The target is a general stress protein from Bacteroidota, and the sequence used here may be only one domain of it. The binder is a minibinder of 72 residues. Every structure and every binding effect described below is the product of computation; nothing has been tested at the bench.

Target sequence: MFHIMKTSEDLQAALDASQEKPIVIFKHSATCPFSAAAQIEVAHAKHDLDVYGIVLQYTPDLKMEIAEKLDVEHQSPQAITVYKGKAVNHYWRGDIQERTLKNEVKELTEA

Starting binder sequence: DEEEEESLREFYLISLRVSYDFRREHFGLSAEEVVRIFVEKGRRADDPDAERLYAEALNIFLRARGLSFFDQ

The two are predicted to dock like this:
């Protein structure tokens, strides 16, 4: 399921959802070819990942709030796997792949 | 399901707005050139639902900017 994040309340909802099952925060750069490729991997209609996405240029304050709350250095584009309110892993550019994220979410859910 | 589609469509729409302004200002592309790029980027044979939602977002963007003519 895909969720757009625009406000701090949206980020809090993502962190709250992470208490029940792993989720993915996706930081999209609308001006970057690497982020266009990453978007194809994670921002689409037919996967079963719970993805919380932002457009970095639209919500620049949220960019830094994510980095601070999760203690993950900001990268563009970036995907962060979050479970129980904590970052488990983060991925940059070509490392943002649906298969990688699905496998990690599966491992966390089954642990 | 309708809420998920609305979220993804909005994500695409916001991305189109930012990308259009960037390409016009930083690359000096004409409105027609940018629209042509957006139409080509929307082709997603592997995910028809994503392709449809992107096309819907593009149509919203074009109508709002008075650019629908260039999508012909």
């Amino acid at each position: 399921m895909f969720h757009i994040m625009k406000t701090s309340e949206d980020l809090q909802a993502a962190l709250d959802a992470s208490q029940e099952k792993p989720i993915v925060i996706f930081k999209h750069s609308a001006t970057c070819p690497f982020s266009a490729a990453a978007q194809i991997e994670v921002a689409h209609a037919k996967h079963d990942l719970d993805v919380y996405g932002i457009v970095l240029q639209y919500t620049p304050d949220l960019k830094m709030e994510i980095a601070e709350k999760l203690d993950v250095e900001h990268q563009s584009p970036q995907a962060i796997t979050v479970y129980k309110g904590k970052a488990v892993n983060h991925y940059w550019r070509g490392d943002i792949q649906e298969r990688t994220l699905k496998n990690e979410v599966k491992e966390l859910t089954e642990a | 399901d309708e809420e998920e589609e609305e979220s993804l469509r909005e994500f695409y729409l916001i991305s189109l707005r930012v990308s259009y302004d960037f390409r016009r200002e930083h690359f000096g592309l004409s409105a027609e050139e940018v629209v042509r790029i957006f139409v080509e980027k929307g082709r997603r044979a592997d995910d028809p639902d994503a392709e449809r939602l992107y096309a819907e977002a593009l149509n919203i963007f074009l109508r709002a900017r008075g650019l629908s003519f260039f999508d012909q």

The site on the target combines a greasy strand surface with a more polar, basic rim. Target residues M1, F2, H3 and I4 lie on one strand, with F26, H28, G53, I54 and V55 on others. Beside them runs a helix carrying A36, Q39, I40, A43, H44, K46 and H47. Target K6, A30 and T31 sit in loops, and Q57 and Y58 in another helical stretch.

In the starting model, the binder's first helix does most of the work. Binder F11 is the centerpiece, reaching target F2, I4, F26, H28, Q39, G53, I54 and V55. Around it, binder L8 covers F2, I14 meets V55 and Y58, V18 rests on A30 and Q57, and F22 touches T31. The polar contacts are at the edges: binder E4 lies on M1 and F2 and hydrogen-bonds to the backbone of F2, while E10 forms a salt bridge with K6. This design is the first baseline, and each mutant is compared with the baseline of its moment.

The first mutant carries the change F to L at position 11, in the middle of helix 1. It is expected to hurt binding badly, and the baseline stays. F11 spans the greasy floor of the site, touching residues on several target strands. With leucine the model no longer gives a trustworthy placement, so new contacts cannot be read. A likely reason is size: leucine is smaller than phenylalanine and has no aromatic ring to cover so broad a patch.

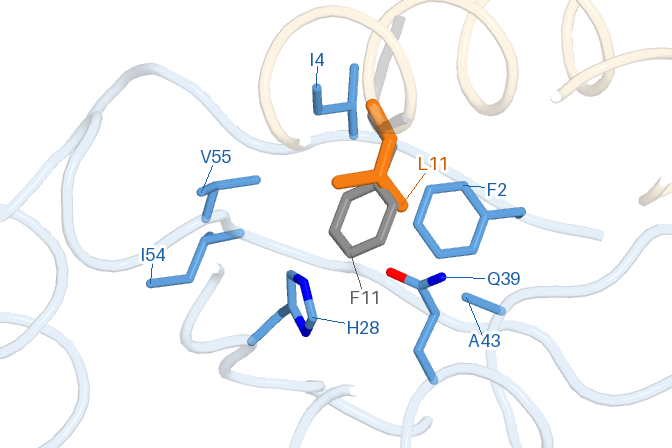
Binder F11L, with the old side chain in gray, the new one in orange and target residues F2, I4, H28, Q39, A43, I54 and V55 in blue; the mutant is laid onto the earlier pose. These views use one predicted model apiece and draw its polar contacts as dashes; only those that persist from model to model count as bonds in the text.

Next comes D to V at position 47, in the loop after helix 2. The change is expected to make little difference, and the baseline is kept. D47 makes only slight contact with target H44 and K46; V47 settles against both. Elsewhere, binder D49 gains a salt bridge with K46 and S7 loses its contact with H3. The extra contact at this rim seems to be worth little in this design.

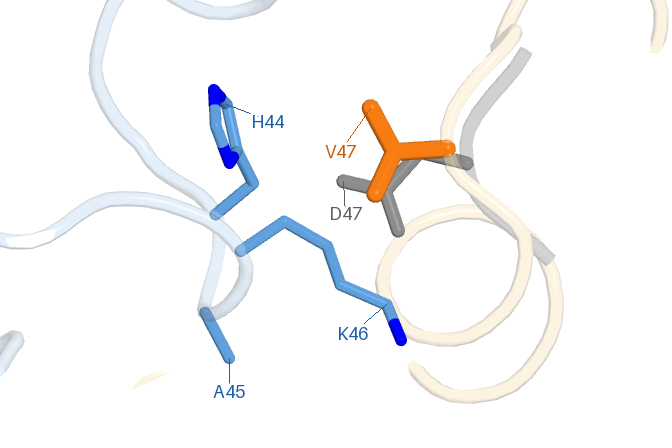
Binder D47V beside target residues H44, A45 and K46.

E to Q at position 4, near the start of helix 1, is also expected to leave binding about where it was, so the baseline does not move. Both side chains lie against target M1 and F2, and both hydrogen-bond to the backbone of F2. Glutamine is close to glutamate in size but uncharged, which suggests that the negative charge matters little here.

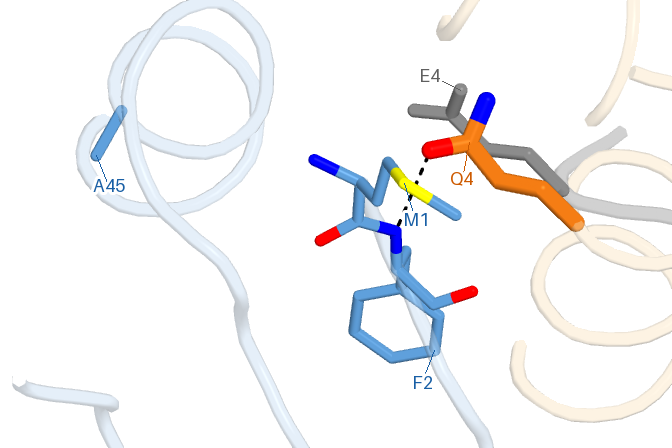
Binder E4Q beside target residues M1, F2 and A45.

The change Y to F at position 12, on helix 1 next to F11, is expected to hurt, and it is not carried forward. Y12 touches only target Q39, and the phenylalanine mutant has no reliably modelled pose. The change removes just a hydroxyl group, yet no hydrogen bond from that group to the target is seen in the baseline. The contacts therefore do not explain the loss.

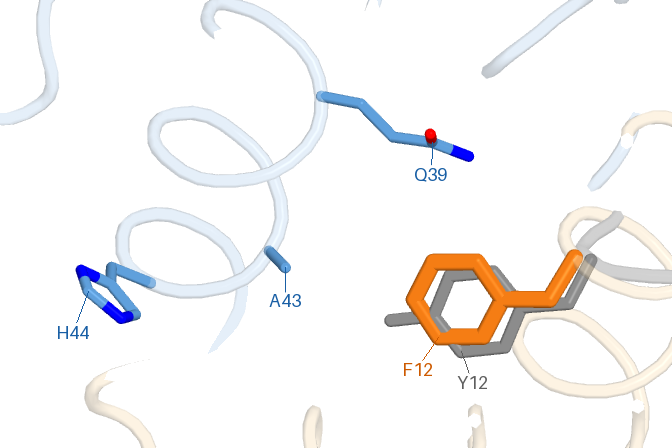
Binder Y12F beside target residues Q39, A43 and H44.

At position 10 on helix 1, E to K is expected to hurt severely; the baseline remains. E10 lies against target I4 and K6 and holds K6 in a salt bridge. The lysine mutant cannot be placed with confidence. Charge offers the simplest explanation: a positive side chain would face the positive K6, turning an attraction into a repulsion.

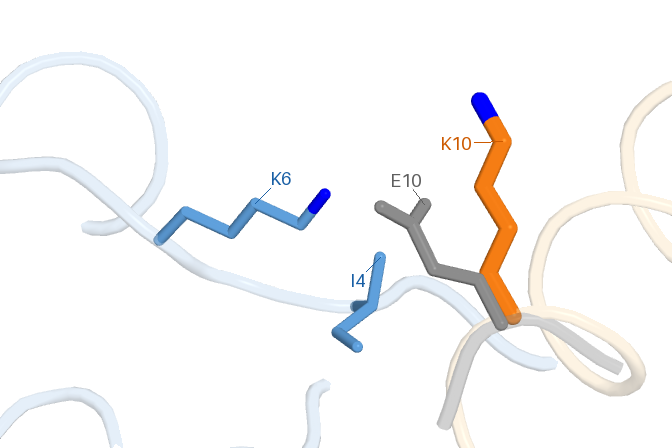
Binder E10K beside target residues I4 and K6.

Position 11 is changed again, this time from F to R, and the mutant is expected to be much worse than the baseline, which stays in place. The broad contact of F11 with the target's strands has no dependable replacement in the model. Arginine is long enough to reach far, but it is charged, and burying a charge against residues such as F2, I4, I54 and V55 is probably costly.

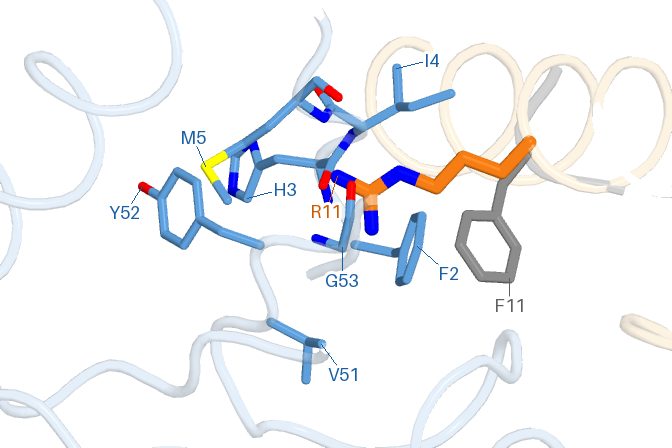
Binder F11R, laid onto the earlier pose, with target residues F2, H3, I4, M5, V51, Y52 and G53.

With S to I at position 19, further along helix 1, little change in binding is expected, and the baseline holds. S19 only grazes target A30, whereas I19 rests firmly on it. At the same time binder E10 loses its packing against K6. A30 is a small partner, so a larger greasy side chain may have little to gain from it.

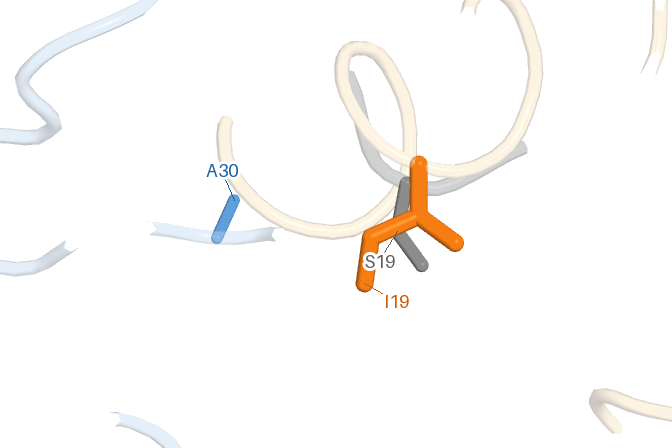
Binder S19I beside target residue A30.

The mutant with E to I at position 10 is expected to hurt, though not as badly as lysine at the same place, and the baseline is unchanged. Again the model loses a credible pose, and with it the view of E10's contacts with I4 and K6. Isoleucine could suit I4, but it cannot pair with the charge on K6, which is the probable cost.

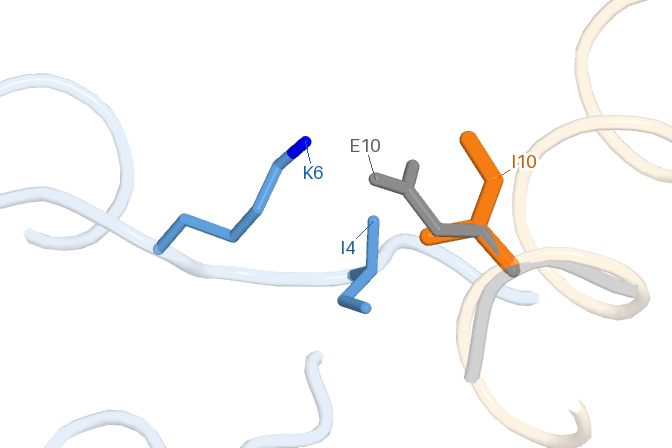
Binder E10I beside target residues I4 and K6.

Y to replace D at position 47 is expected to be roughly neutral, and the design goes on without it. The tyrosine reaches target I40, A43 and H44, where D47 had only a faint contact with H44 and K46. As with valine here, more contact does not bring a predicted gain, and the contacts do not show why.

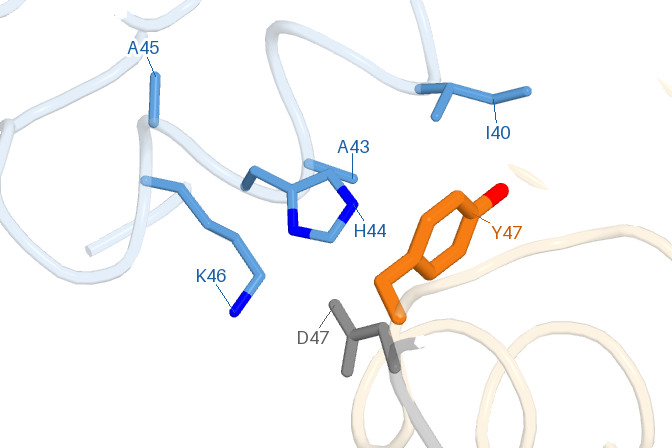
Binder D47Y beside target residues I40, A43, H44, A45 and K46.

The change A to Y at position 45, at the end of helix 2, is expected to help, and the mutant becomes the baseline. A45 has no steady contact with the target. Y45 lies on target I40 and A43, and the neighboring binder D46 gains a hydrogen bond to H44. The gain plausibly comes from size, since alanine is too short to cover this part of the target helix.

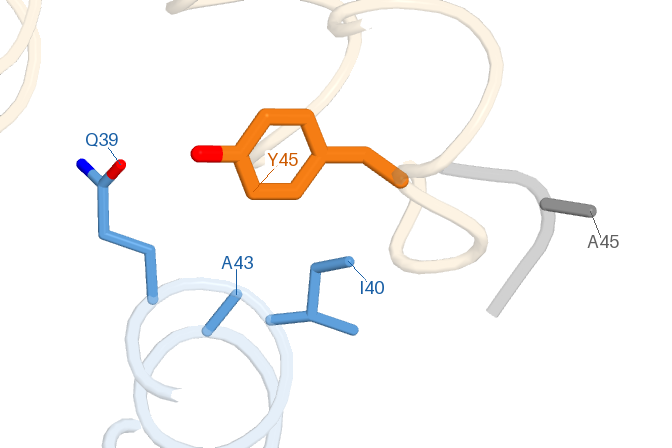
Binder A45Y beside target residues Q39, I40 and A43, with the old binder laid onto the new pose.

V to I at position 18, on helix 1, is expected to help, and it too is carried forward. V18 touches target A30 and Q57; I18 keeps both and adds Y58. Binder S15 also gains a hydrogen bond to H28. Isoleucine is one carbon larger than valine and just as greasy, so the added cover over Y58 is a reasonable explanation.

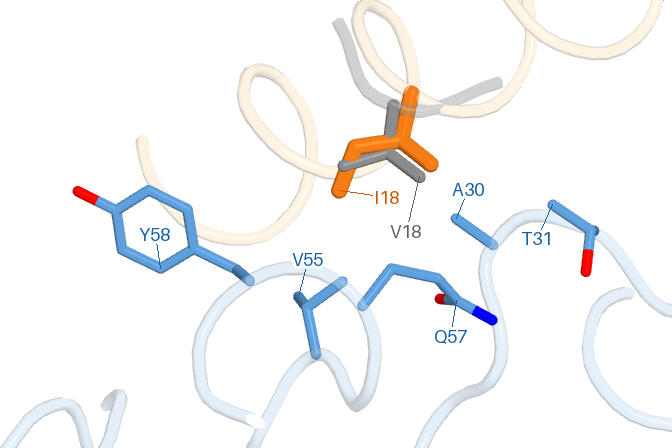
Binder V18I beside target residues A30, T31, V55, Q57 and Y58.

Position 4 returns with the change E to S. It is expected to help, and the serine mutant is the new baseline. In the previous baseline E4 lies on target M1 and F2. S4 keeps M1, gives up its packing on F2, and hydrogen-bonds to the backbone of F2. Binder D49 now touches H47, while E10 no longer packs on K6. The small polar side chain may simply fit better beside the strand, but with contacts both won and lost, the cause stays uncertain.

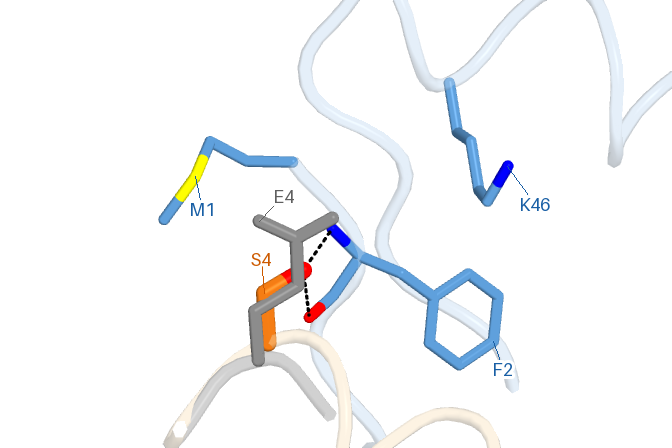
Binder E4S beside target residues M1, F2 and K46.

S to A at position 19 is expected to change almost nothing, and the baseline stays. Both side chains are small, and both merely brush target A30. Losing serine's hydroxyl seems to cost nothing, in keeping with the absence of any hydrogen bond to the target from it.

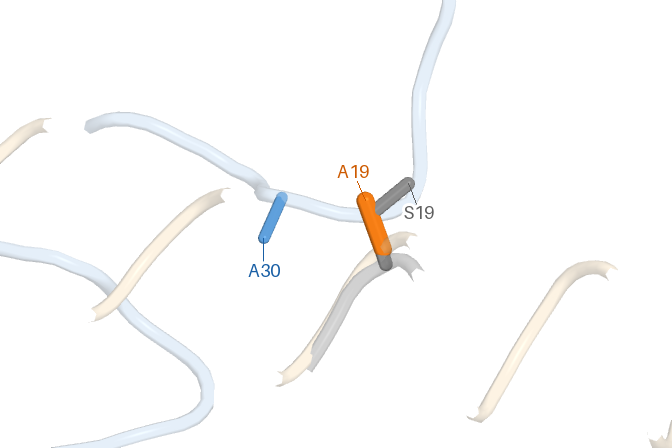
Binder S19A beside target residue A30.

Now the tyrosine at position 45 is changed to L. The mutant is expected to help, and it becomes the baseline. Y45 lies on target I40 and A43; L45 keeps only I40, but its backbone hydrogen-bonds to H44. Binder D46 exchanges its side-chain hydrogen bond to H44 for one from its backbone, S7 gains a hydrogen bond to the backbone of I4, and E10 packs on K6 again. The hydrogen bond from S15 to H28 is lost. A flexible aliphatic side chain may suit I40 better than a bulky ring, though the shifts elsewhere could share in the gain.

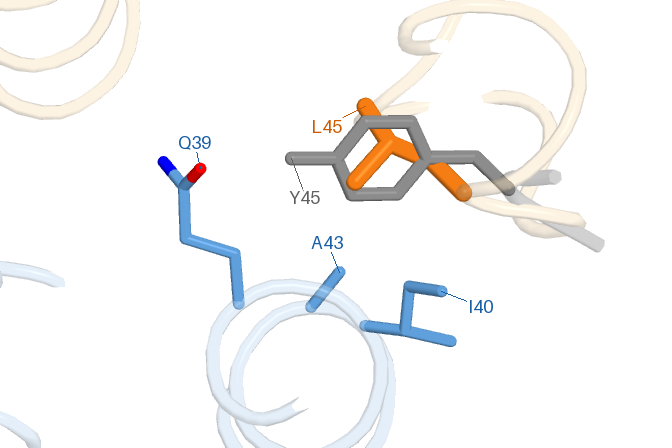
Binder Y45L beside target residues Q39, I40 and A43.

F to H at position 22, toward the end of helix 1, is expected to hurt, so the baseline is kept. Both side chains rest on target T31. The mutant also loses the hydrogen bond from binder S7 to the backbone of I4 and the contact of D49 with H47. Histidine is smaller and more polar than phenylalanine, which probably makes it a weaker greasy partner.

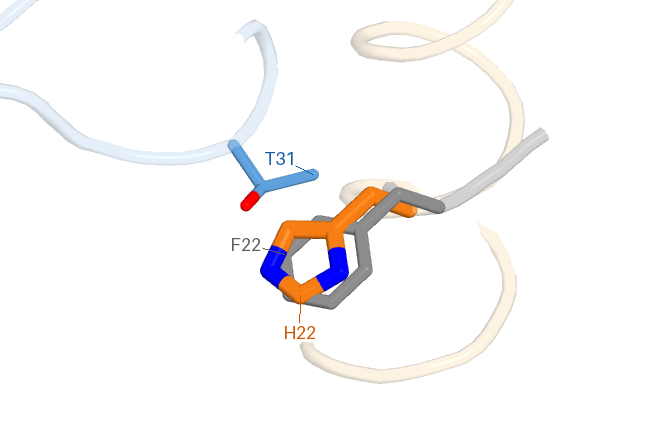
Binder F22H beside target residue T31.

In the mutant with D to E at position 47, binding is expected to suffer badly, and the baseline stands. By this stage D47 is well engaged: it packs on target A43 and H47, forms a salt bridge with K46 and hydrogen-bonds to H47. E47 touches only H44. Binder S7 loses its hydrogen bond to I4's backbone, L8 its contact with K46 and E10 its packing on K6, while F11 and Y12 gain contact with Q39, and K41 hydrogen-bonds to it. The charge is unchanged, so the longer side chain is the likely problem.

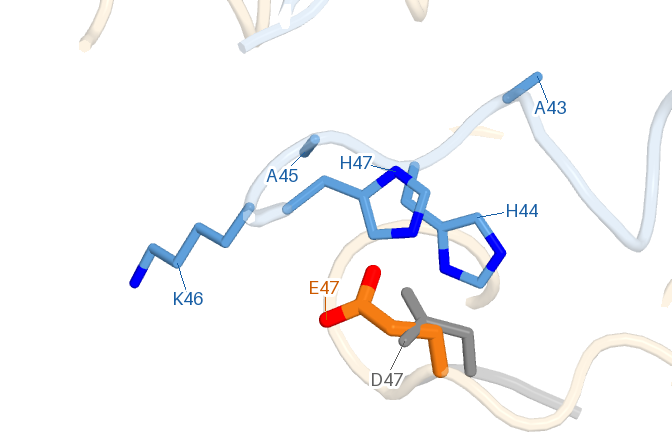
Binder D47E beside target residues A43, H44, A45, K46 and H47.

S to A at position 19 is tried once more, on the newer baseline, and again little effect is expected; serine stays. Either side chain just grazes target A30, which agrees with the earlier result for the same change.

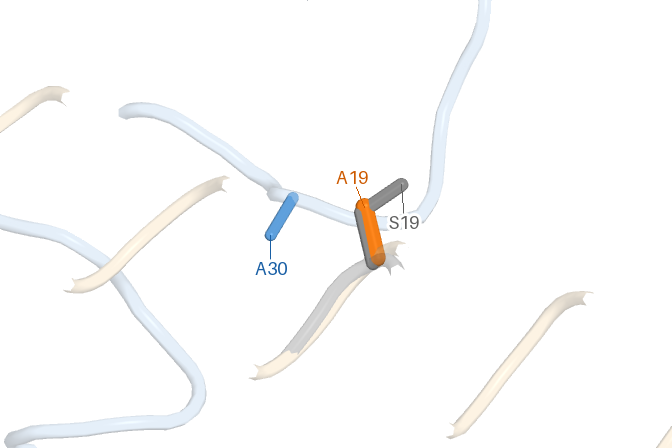
Binder S19A, on the newer baseline, beside target residue A30.

L to F at position 45 is expected to hurt, and leucine is retained. F45 packs on target I40 and A43, more than L45 does, but the backbone hydrogen bonds of binder residues 45 and 46 to H44 disappear, as does E10's packing on K6. F11 regains Q39, S15 regains its hydrogen bond to H28, and K41 touches A36. The rigid ring is probably harder to fit here than leucine.

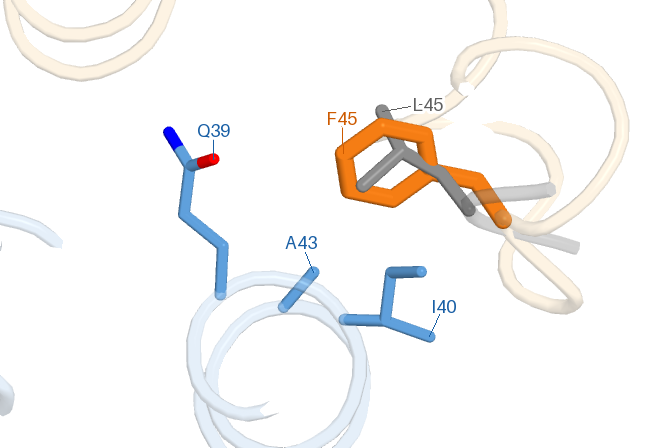
Binder L45F beside target residues Q39, I40 and A43.

The overall best is therefore the Y45L mutant, which differs from the starting design by E4S, V18I and A45L. It is expected to bind much better than the start, and its interface is modelled with confidence.

Final binder sequence: DEESEESLREFYLISLRISYDFRREHFGLSAEEVVRIFVEKGRRLDDPDAERLYAEALNIFLRARGLSFFDQ

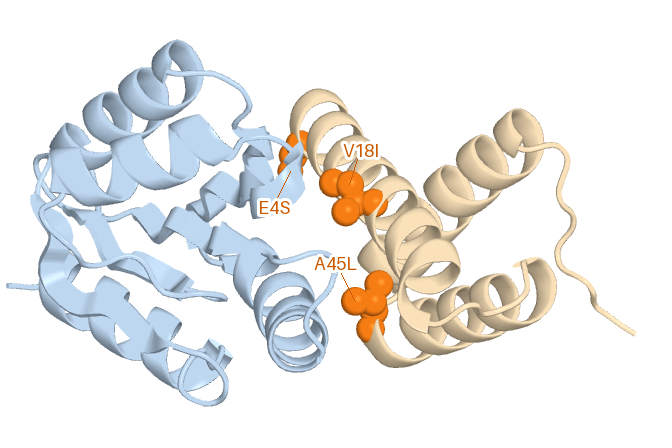
The whole final complex, with the target in pale blue, the binder in pale orange and the side chains that differ from the start as orange spheres.

Taken together, the predictions favor a binder whose first helix lays a large aromatic residue on the target's strands. Position 11 carries that role, and neither a smaller aliphatic nor a charged side chain replaces F there. Position 10 calls for a negative side chain facing target K6; a greasy one is expected to hurt, and a positive one more so. Position 18 favors isoleucine over valine, near A30, Q57 and Y58, and position 22 prefers phenylalanine to histidine against T31.

At position 4, a small polar serine is favored over glutamate, for reasons the contacts leave open, while glutamine is about equal to glutamate. Position 45 needs enough greasy bulk to reach I40: tyrosine improves on alanine, and leucine on tyrosine, while phenylalanine falls short of leucine. Position 47 depends on its surroundings. Valine and tyrosine are neutral in the starting design, but once aspartate engages K46 and H47, lengthening it to glutamate is expected to be very costly. Y12 is best left alone, though its role is unclear, and position 19 tolerates serine, alanine or, in the starting design, isoleucine. Above all, the predictions advise against a positive charge near K6, a charge at position 11, and the assumption that more contact always means better binding.